Designing a minibinder against a Porphyromonas START-like domain-containing protein

Our target is a START-like domain-containing protein from Porphyromonas, possibly just one domain of it: MKKEKYHLEYVFDRVSQDSLWRKLSTEDGLVEWFADGVMIEGDRIHFCWSDEDCSSATISEVRSGEAIRFDWEDDPGTYMEFCIHTTELTGSRSLEITDFAESVERMIAIGLWDKQIDRLKHSLGVQH

We start from this minibinder: SIEEAIDEVLDWLLKNYPHVGGKSLSPELRDLLIEFFMILDEYQAAARAEGADGPETQRLERELREVIAQIAEAKAREQ

Folding the sequences together gives this model.
Amino acid sequence: MKKEKYHLEYVFDRVSQDSLWRKLSTEDGLVEWFADGVMIEGDRIHFCWSDEDCSSATISEVRSGEAIRFDWEDDPGTYMEFCIHTTELTGSRSLEITDFAESVERMIAIGLWDKQIDRLKHSLGVQH
Amino acid sequence: SIEEAIDEVLDWLLKNYPHVGGKSLSPELRDLLIEFFMILDEYQAAARAEGADGPETQRLERELREVIAQIAEAKAREQ
């Protein structure tokens, strides 16, 4: 019952890099789509989905405007990473998500990501 | 509406399925949720292809309501 790394990619049409980056890297941005509570303290970040369901991570890598990685403190060896890809010739943007899940639960995890990305797209005012 | 029923399942799941290290899902709920997401994907594809009133979309909506009811029953049994 070992968690395995997986990748997702979502296309964002007509979204500036700065707008998307703010949603991925700030308390005010992440709380609009990813979690109900978000607090950043130095290199640590705390997410809450209820009063009793919170998780903490170390922000281990940041490439401003491009990538941010969260190493989960409660599950060492796992992390969540957001990478923004831009095709220079077309200006097309995508969000690559790296995450971990047991294979038997991966479909559920992906379904939740689809829901959360829909919330993110709504907060940015973009089409699905 | 079916959209509200879907959102209720997803909201519950967000609070109870750990993004990291939270509660484990029972095998029964896990299997029902896998079925839920499989049907949901098919429903959304049908709605895009033929619209909400199409016969395949309507059939998948009924299947989705059935699995949502099964999830609610499983949640009640596990309390």

Every structure and every effect of a substitution here is a computed prediction, not a measurement.

1. We begin with L13->V in the binder's first helix and L33->I in its second. Both leucines touch the target's I108, and L13 also reaches L112. The change seems to hurt predicted binding. I33 keeps its contact, but V13 loses I108, and binder R30 loses target V104. Shorter reach at position 13 may contribute.

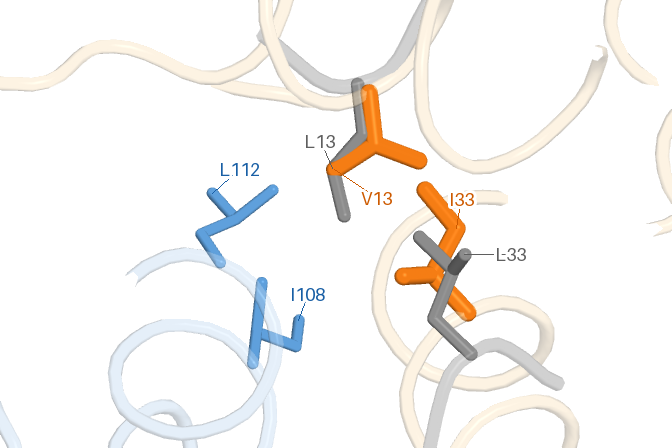
L13->V and L33->I beside target I108 and L112, with old side chains gray, new ones orange and target residues blue. Dashes in these pictures mark polar contacts in a single prediction; the description keeps to bonds found in a majority of the models.

2. Next come R30->Q and F37->W in the second helix. R30 lies against target V104 and E105, and F37 against M107, I108 and G111. The predicted verdict is a greatly impaired binder. Q30 hydrogen-bonds to E105 but loses V104, while W37 keeps the same partners. Either the lost packing or the bulkier ring could be responsible.

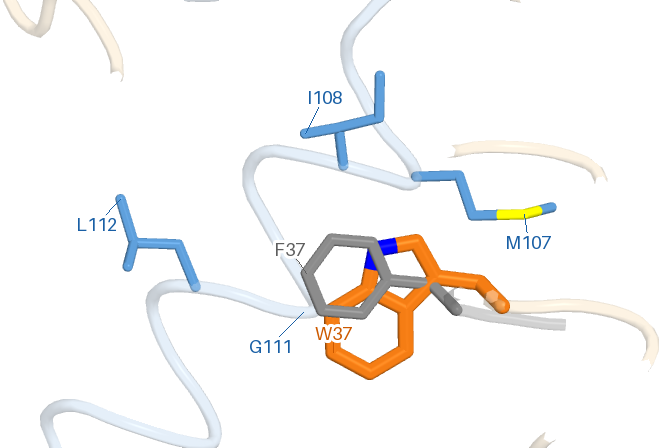
F37->W beside target M107, I108, G111 and L112.

3. Now take Y17->T, in the binder's loop. The tyrosine hydrogen-bonds to target E105 and rests on I108 and L112. Here the substitution lowers predicted binding. T17 only grazes target D53, probably because threonine is too short to replace a ring covering that hydrophobic surface.

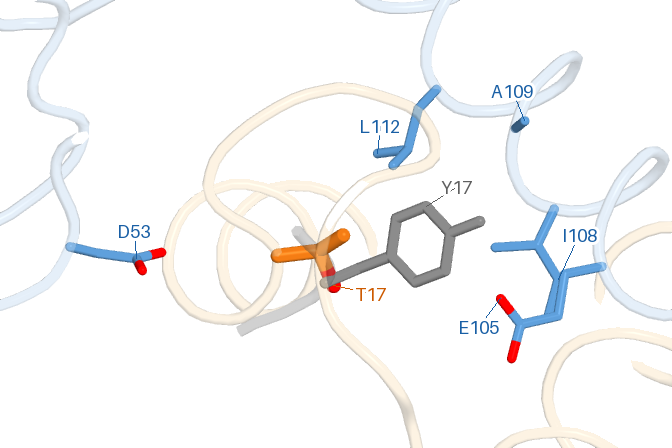
Y17->T with target D53, E105, I108 and L112.

4. We return to the leucine touching target I108 and L112, with L13->I alone. This variant likely ranks below the baseline, still our starting design. I13 keeps only L112, and binder Y17 stops packing on both residues. Isoleucine is leucine's size but branches nearer the backbone, so shape appears to matter here.

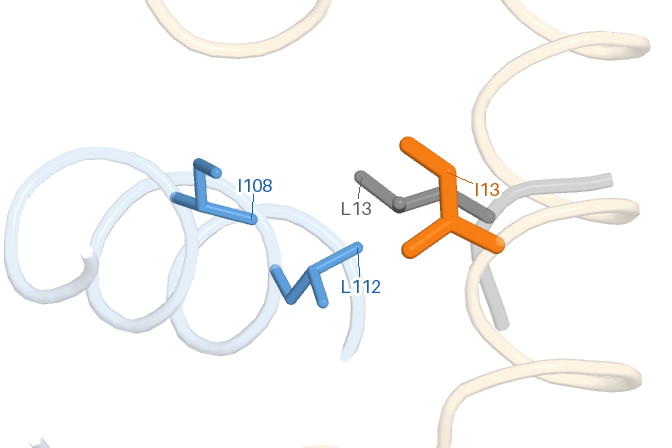
L13->I beside target I108 and L112.

5. In the second helix, I34->T replaces a side chain that sits against target I108. For this variant, binding to the target probably improves, and T34 enters the baseline. The threonine only brushes target V104, M107 and I108, so added contact doesn't explain the gain. Perhaps a smaller residue lets the helices settle together more comfortably.

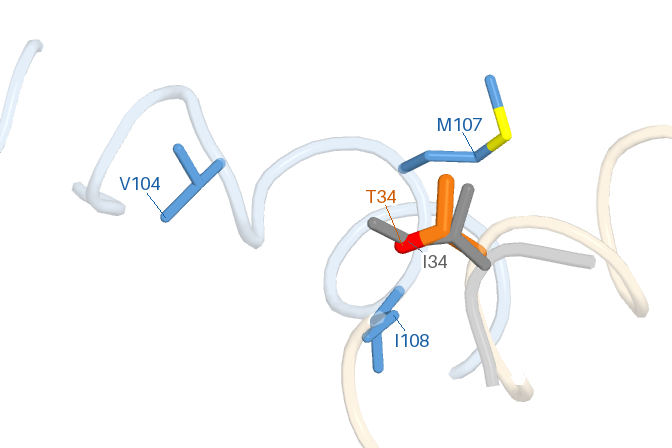
I34->T with target V104, M107 and I108.

6. Now we pair D7->E, in the first helix, with R30->M. In this baseline D7 hardly reaches target K115, while R30 contacts V104 and E105. The pair seems to weaken predicted binding. E7 forms a salt bridge with K115, but M30 loses V104. That loss, with the removal of a positive charge near E105, may outweigh the bridge.

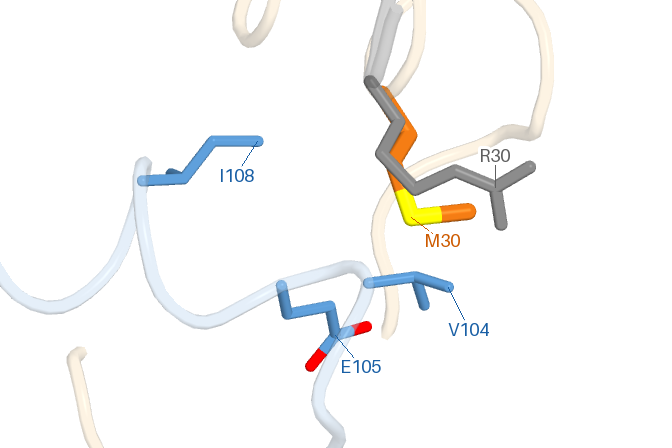
R30->M beside target V104, E105 and I108.

7. G22->S changes a binder loop residue with no lasting target contact. The predicted verdict is an equivalent binder, so the baseline stays. Binder V20 shifts from target S55 and W72 to E105 and A109, but the serine finds no steady partner, which may be why it matters little.

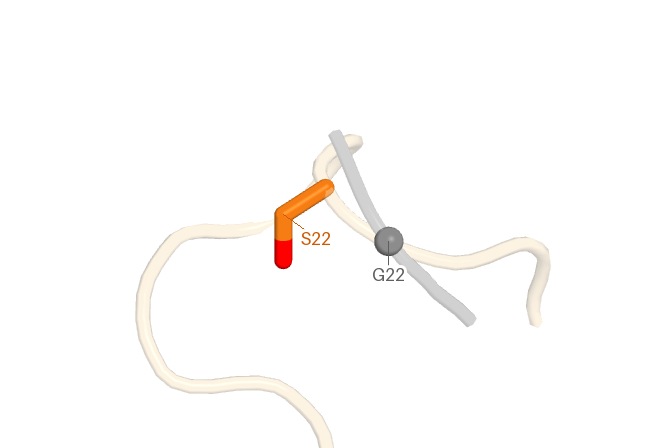
G22->S, with no target residue close enough to draw.

8. Consider D11->Q with Y17->V. D11, in the first helix, forms a salt bridge with target K115, and Y17 covers I108 and L112. Here the substitutions sharply lower predicted binding. Q11 scarcely meets K115, and V17 merely skims target D53. Losing a charge pair and an aromatic contact together is a plausible cause, though we can't apportion it.

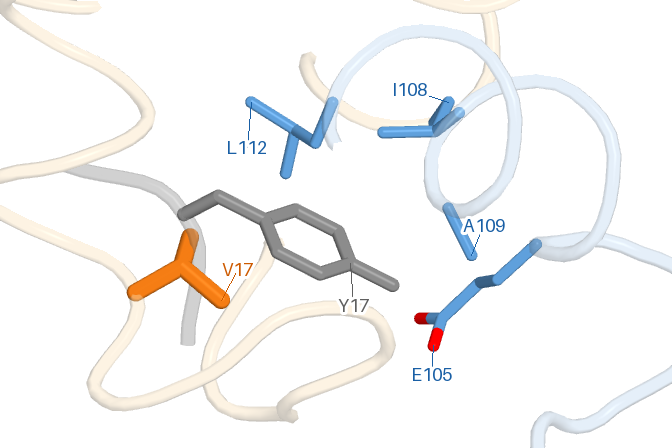
Y17->V with target E105, I108, A109 and L112.

9. R30->Y changes only the arginine lying along target V104 and E105. With it, the binder likely ranks far below the baseline. Y30 hydrogen-bonds to E105 and reaches target I108, yet loses V104, as glutamine and methionine do. This spot seems to suit a long, flexible, positive side chain beside the glutamate.

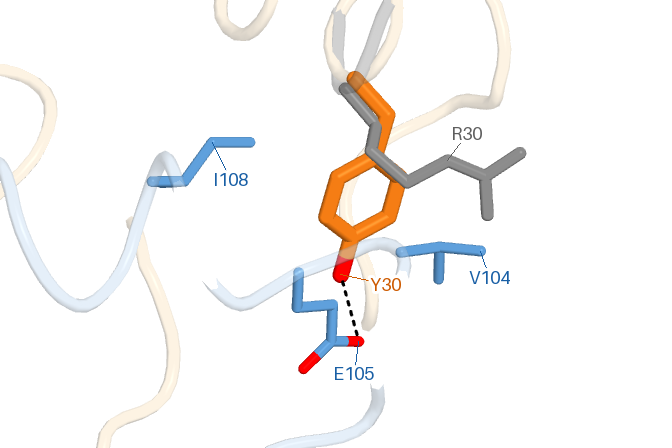
R30->Y beside target V104, E105 and I108.

10. Next are L14->I in the first helix and P18->G in the loop. L14 contacts target L112 and Q116; P18 has no stable partner. Binding probably improves, and we carry both forward. I14 adds target W49, and backbone hydrogen bonds appear from binder Y17 and G18 to target D53, and from binder K15 to target S50. Trading rigid proline for glycine may let the loop make these bonds, though neither substitution is tested alone.

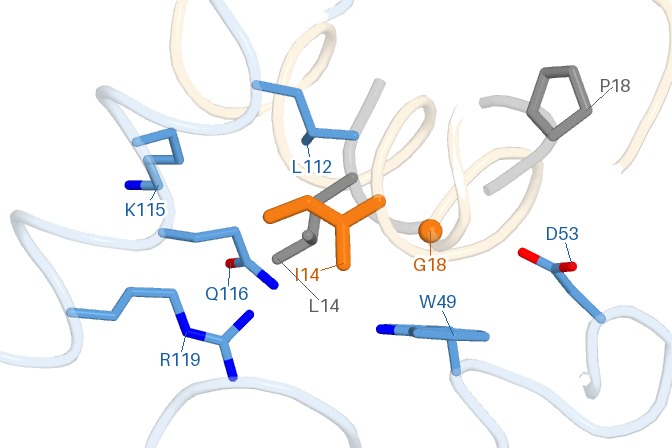
L14->I and P18->G with target W49, D53, L112 and Q116.

11. We try G22->S on this new baseline, where the glycine lightly touches target K3 and D74. The change seems to do nothing to predicted binding, and we leave it out. S22 hydrogen-bonds to target S55, while binder H19 loses its hydrogen bond to target W72, so the two effects may cancel.

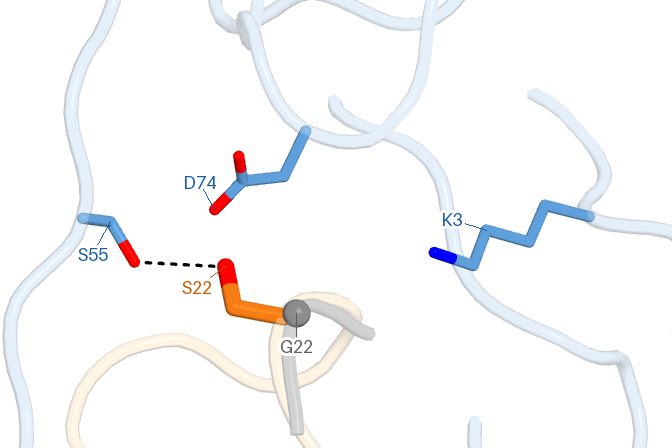
G22->S near target K3, S55 and D74.

12. Now D11->Y comes with R30->Y. D11 currently just grazes target K115, and R30 still lies on V104 and E105. The predicted verdict is a severely impaired binder. There is no reliable bound arrangement from which to read contacts. R30->Y alone is already very costly, so we learn little about D11->Y.

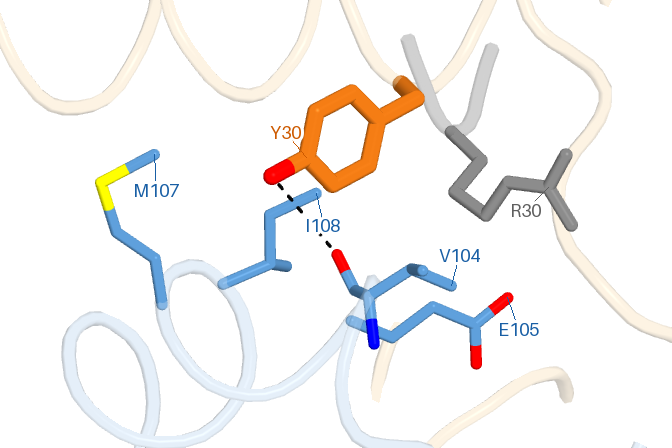
R30->Y with target V104, E105, M107 and I108.

13. At the end of the first helix we have K15->R and N16->Y. K15 touches target S50 and bonds to it through the backbone, while N16 brushes D53. Here the pair lowers predicted binding. R15 trades S50 for a salt bridge with target D36, Y16 remains peripheral, and binder Y17 and G18 lose their bonds to D53. The backbone network may be worth more than the new bridge.

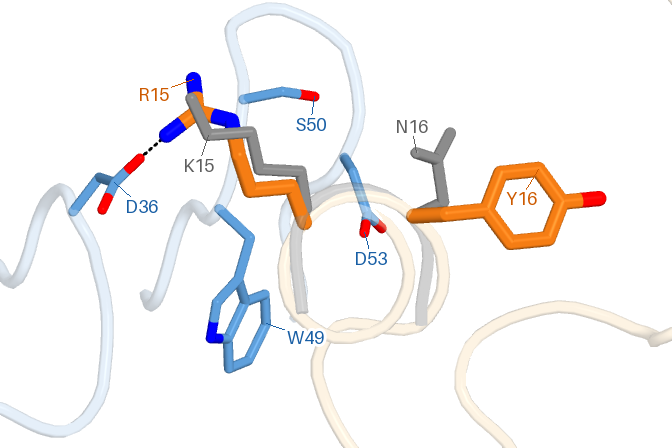
K15->R and N16->Y near target D36, W49, S50 and D53.

14. In the loop, we combine H19->R with G22->S. H19 rests on target W49 and W72, hydrogen-bonding to the latter; G22 skims K3 and D74. This variant likely ranks above the baseline, and both substitutions stay. R19 keeps both tryptophans, hydrogen-bonds to target S55 and forms a salt bridge with D74, despite the positive K3 nearby. S22 makes only faint contact. Since G22->S alone is neutral, arginine probably drives the gain, by spanning aromatic and acidic partners.

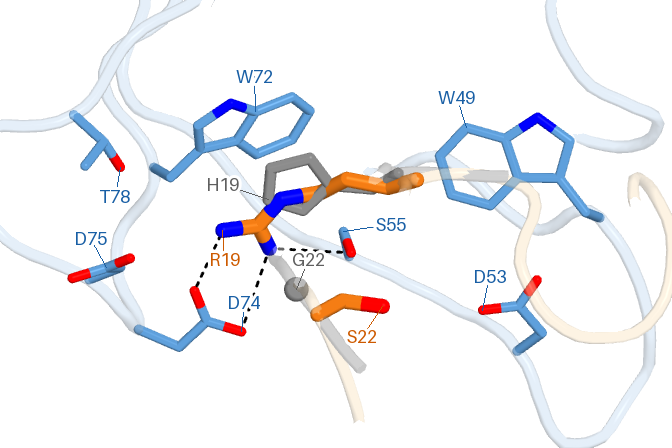
H19->R and G22->S with target W49, S55, W72 and D74.

15. Next, D7->Q comes with F37->L. D7 now forms a salt bridge with target K115, and F37 covers M107, I108 and G111. Binding probably deteriorates a great deal. Q7 offers K115 only a hydrogen bond, L37 loses M107, and binder L10 slips off K115. Both the missing charge and the missing ring could contribute.

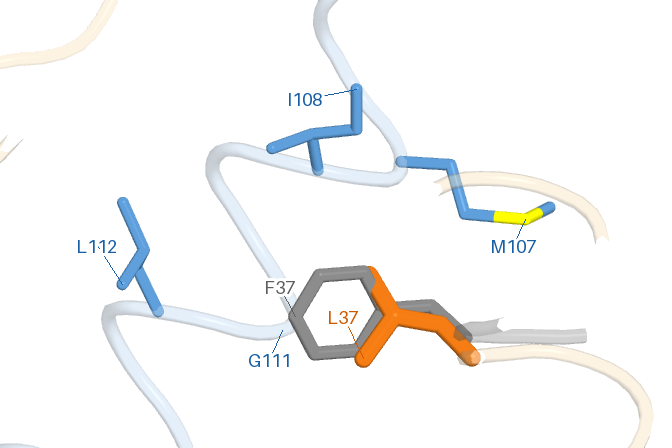
F37->L beside target M107, I108, G111 and L112.

16. L10->E replaces a first-helix leucine that leans on target K115. The change seems to leave predicted binding where it is, so we keep leucine. E10 preserves the packing and adds a salt bridge to K115, while binder D41 comes near target D114. That repulsion, or the cost of partly burying a charge, may offset the bridge.

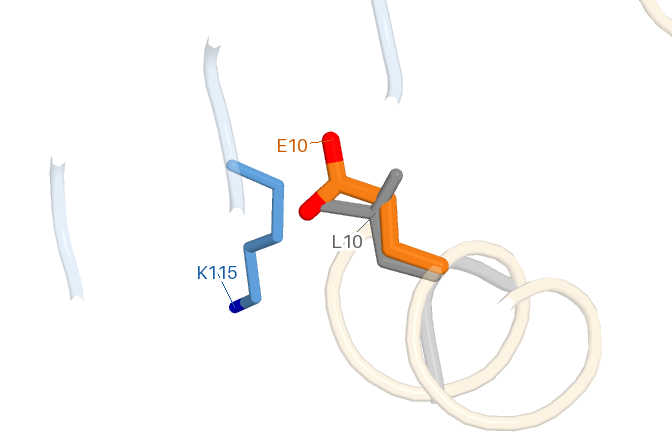
L10->E beside target K115.

17. R19->H and T34->I restore two starting residues. R19 engages target W49, S55, W72 and D74, and T34 now sits against M107. The predicted verdict is an impaired binder. H19 keeps the tryptophans but exchanges S55 and D74 for target D99, and I34 contacts target I108 in place of M107. Losing the salt bridge and adding bulk may both matter, in line with the earlier gains at these positions.

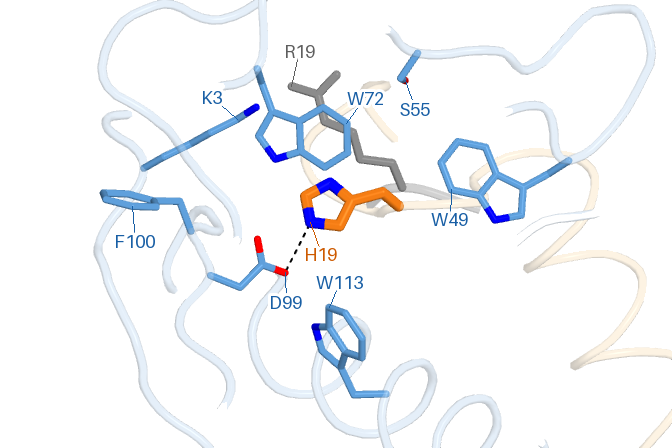
R19->H with target K3, W49, S55, W72 and D99.

The best design is variant 14, carrying L14->I, P18->G, H19->R, G22->S and I34->T: SIEEAIDEVLDWLIKNYGRVGSKSLSPELRDLLTEFFMILDEYQAAARAEGADGPETQRLERELREVIAQIAEAKAREQ

It is predicted to bind far better than the starting design, with a confidently modelled interface.

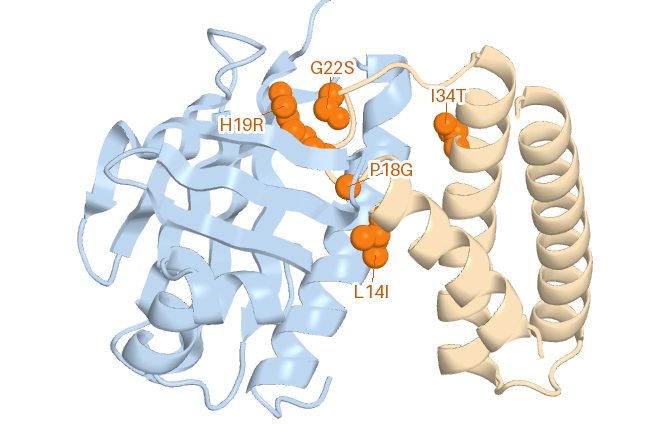
The final complex, with the target pale blue, the binder pale orange and side chains that differ from the start as orange spheres.

So what does this target want? Along its helix from V104 to Q116, the predictions favor well-fitted hydrophobic packing flanked by complementary charges. On the binder, that means arginine at 30 against target V104 and E105, a small residue such as threonine at 34, and probably phenylalanine at 37, with L33 and M38 alongside. Binder I14 covers target L112 and Q116. Target K115 pairs with aspartate at binder position 7 and accepts leucine or glutamate at 10.

At the target's strands and loops, the predictions favor a binder loop whose backbone can bond to target D53, plausibly helped by glycine at 18, with binder K15 anchoring to target S50. Binder position 19 does better with arginine, reaching both the tryptophans and D74, while 22 takes glycine or serine.

In the binder, the predictions argue against replacing R30, especially with tyrosine, and against beta-branched residues at 13 or 17, at least in the early baselines. They also caution against trusting a new hydrogen bond or salt bridge before checking which contacts are lost in exchange.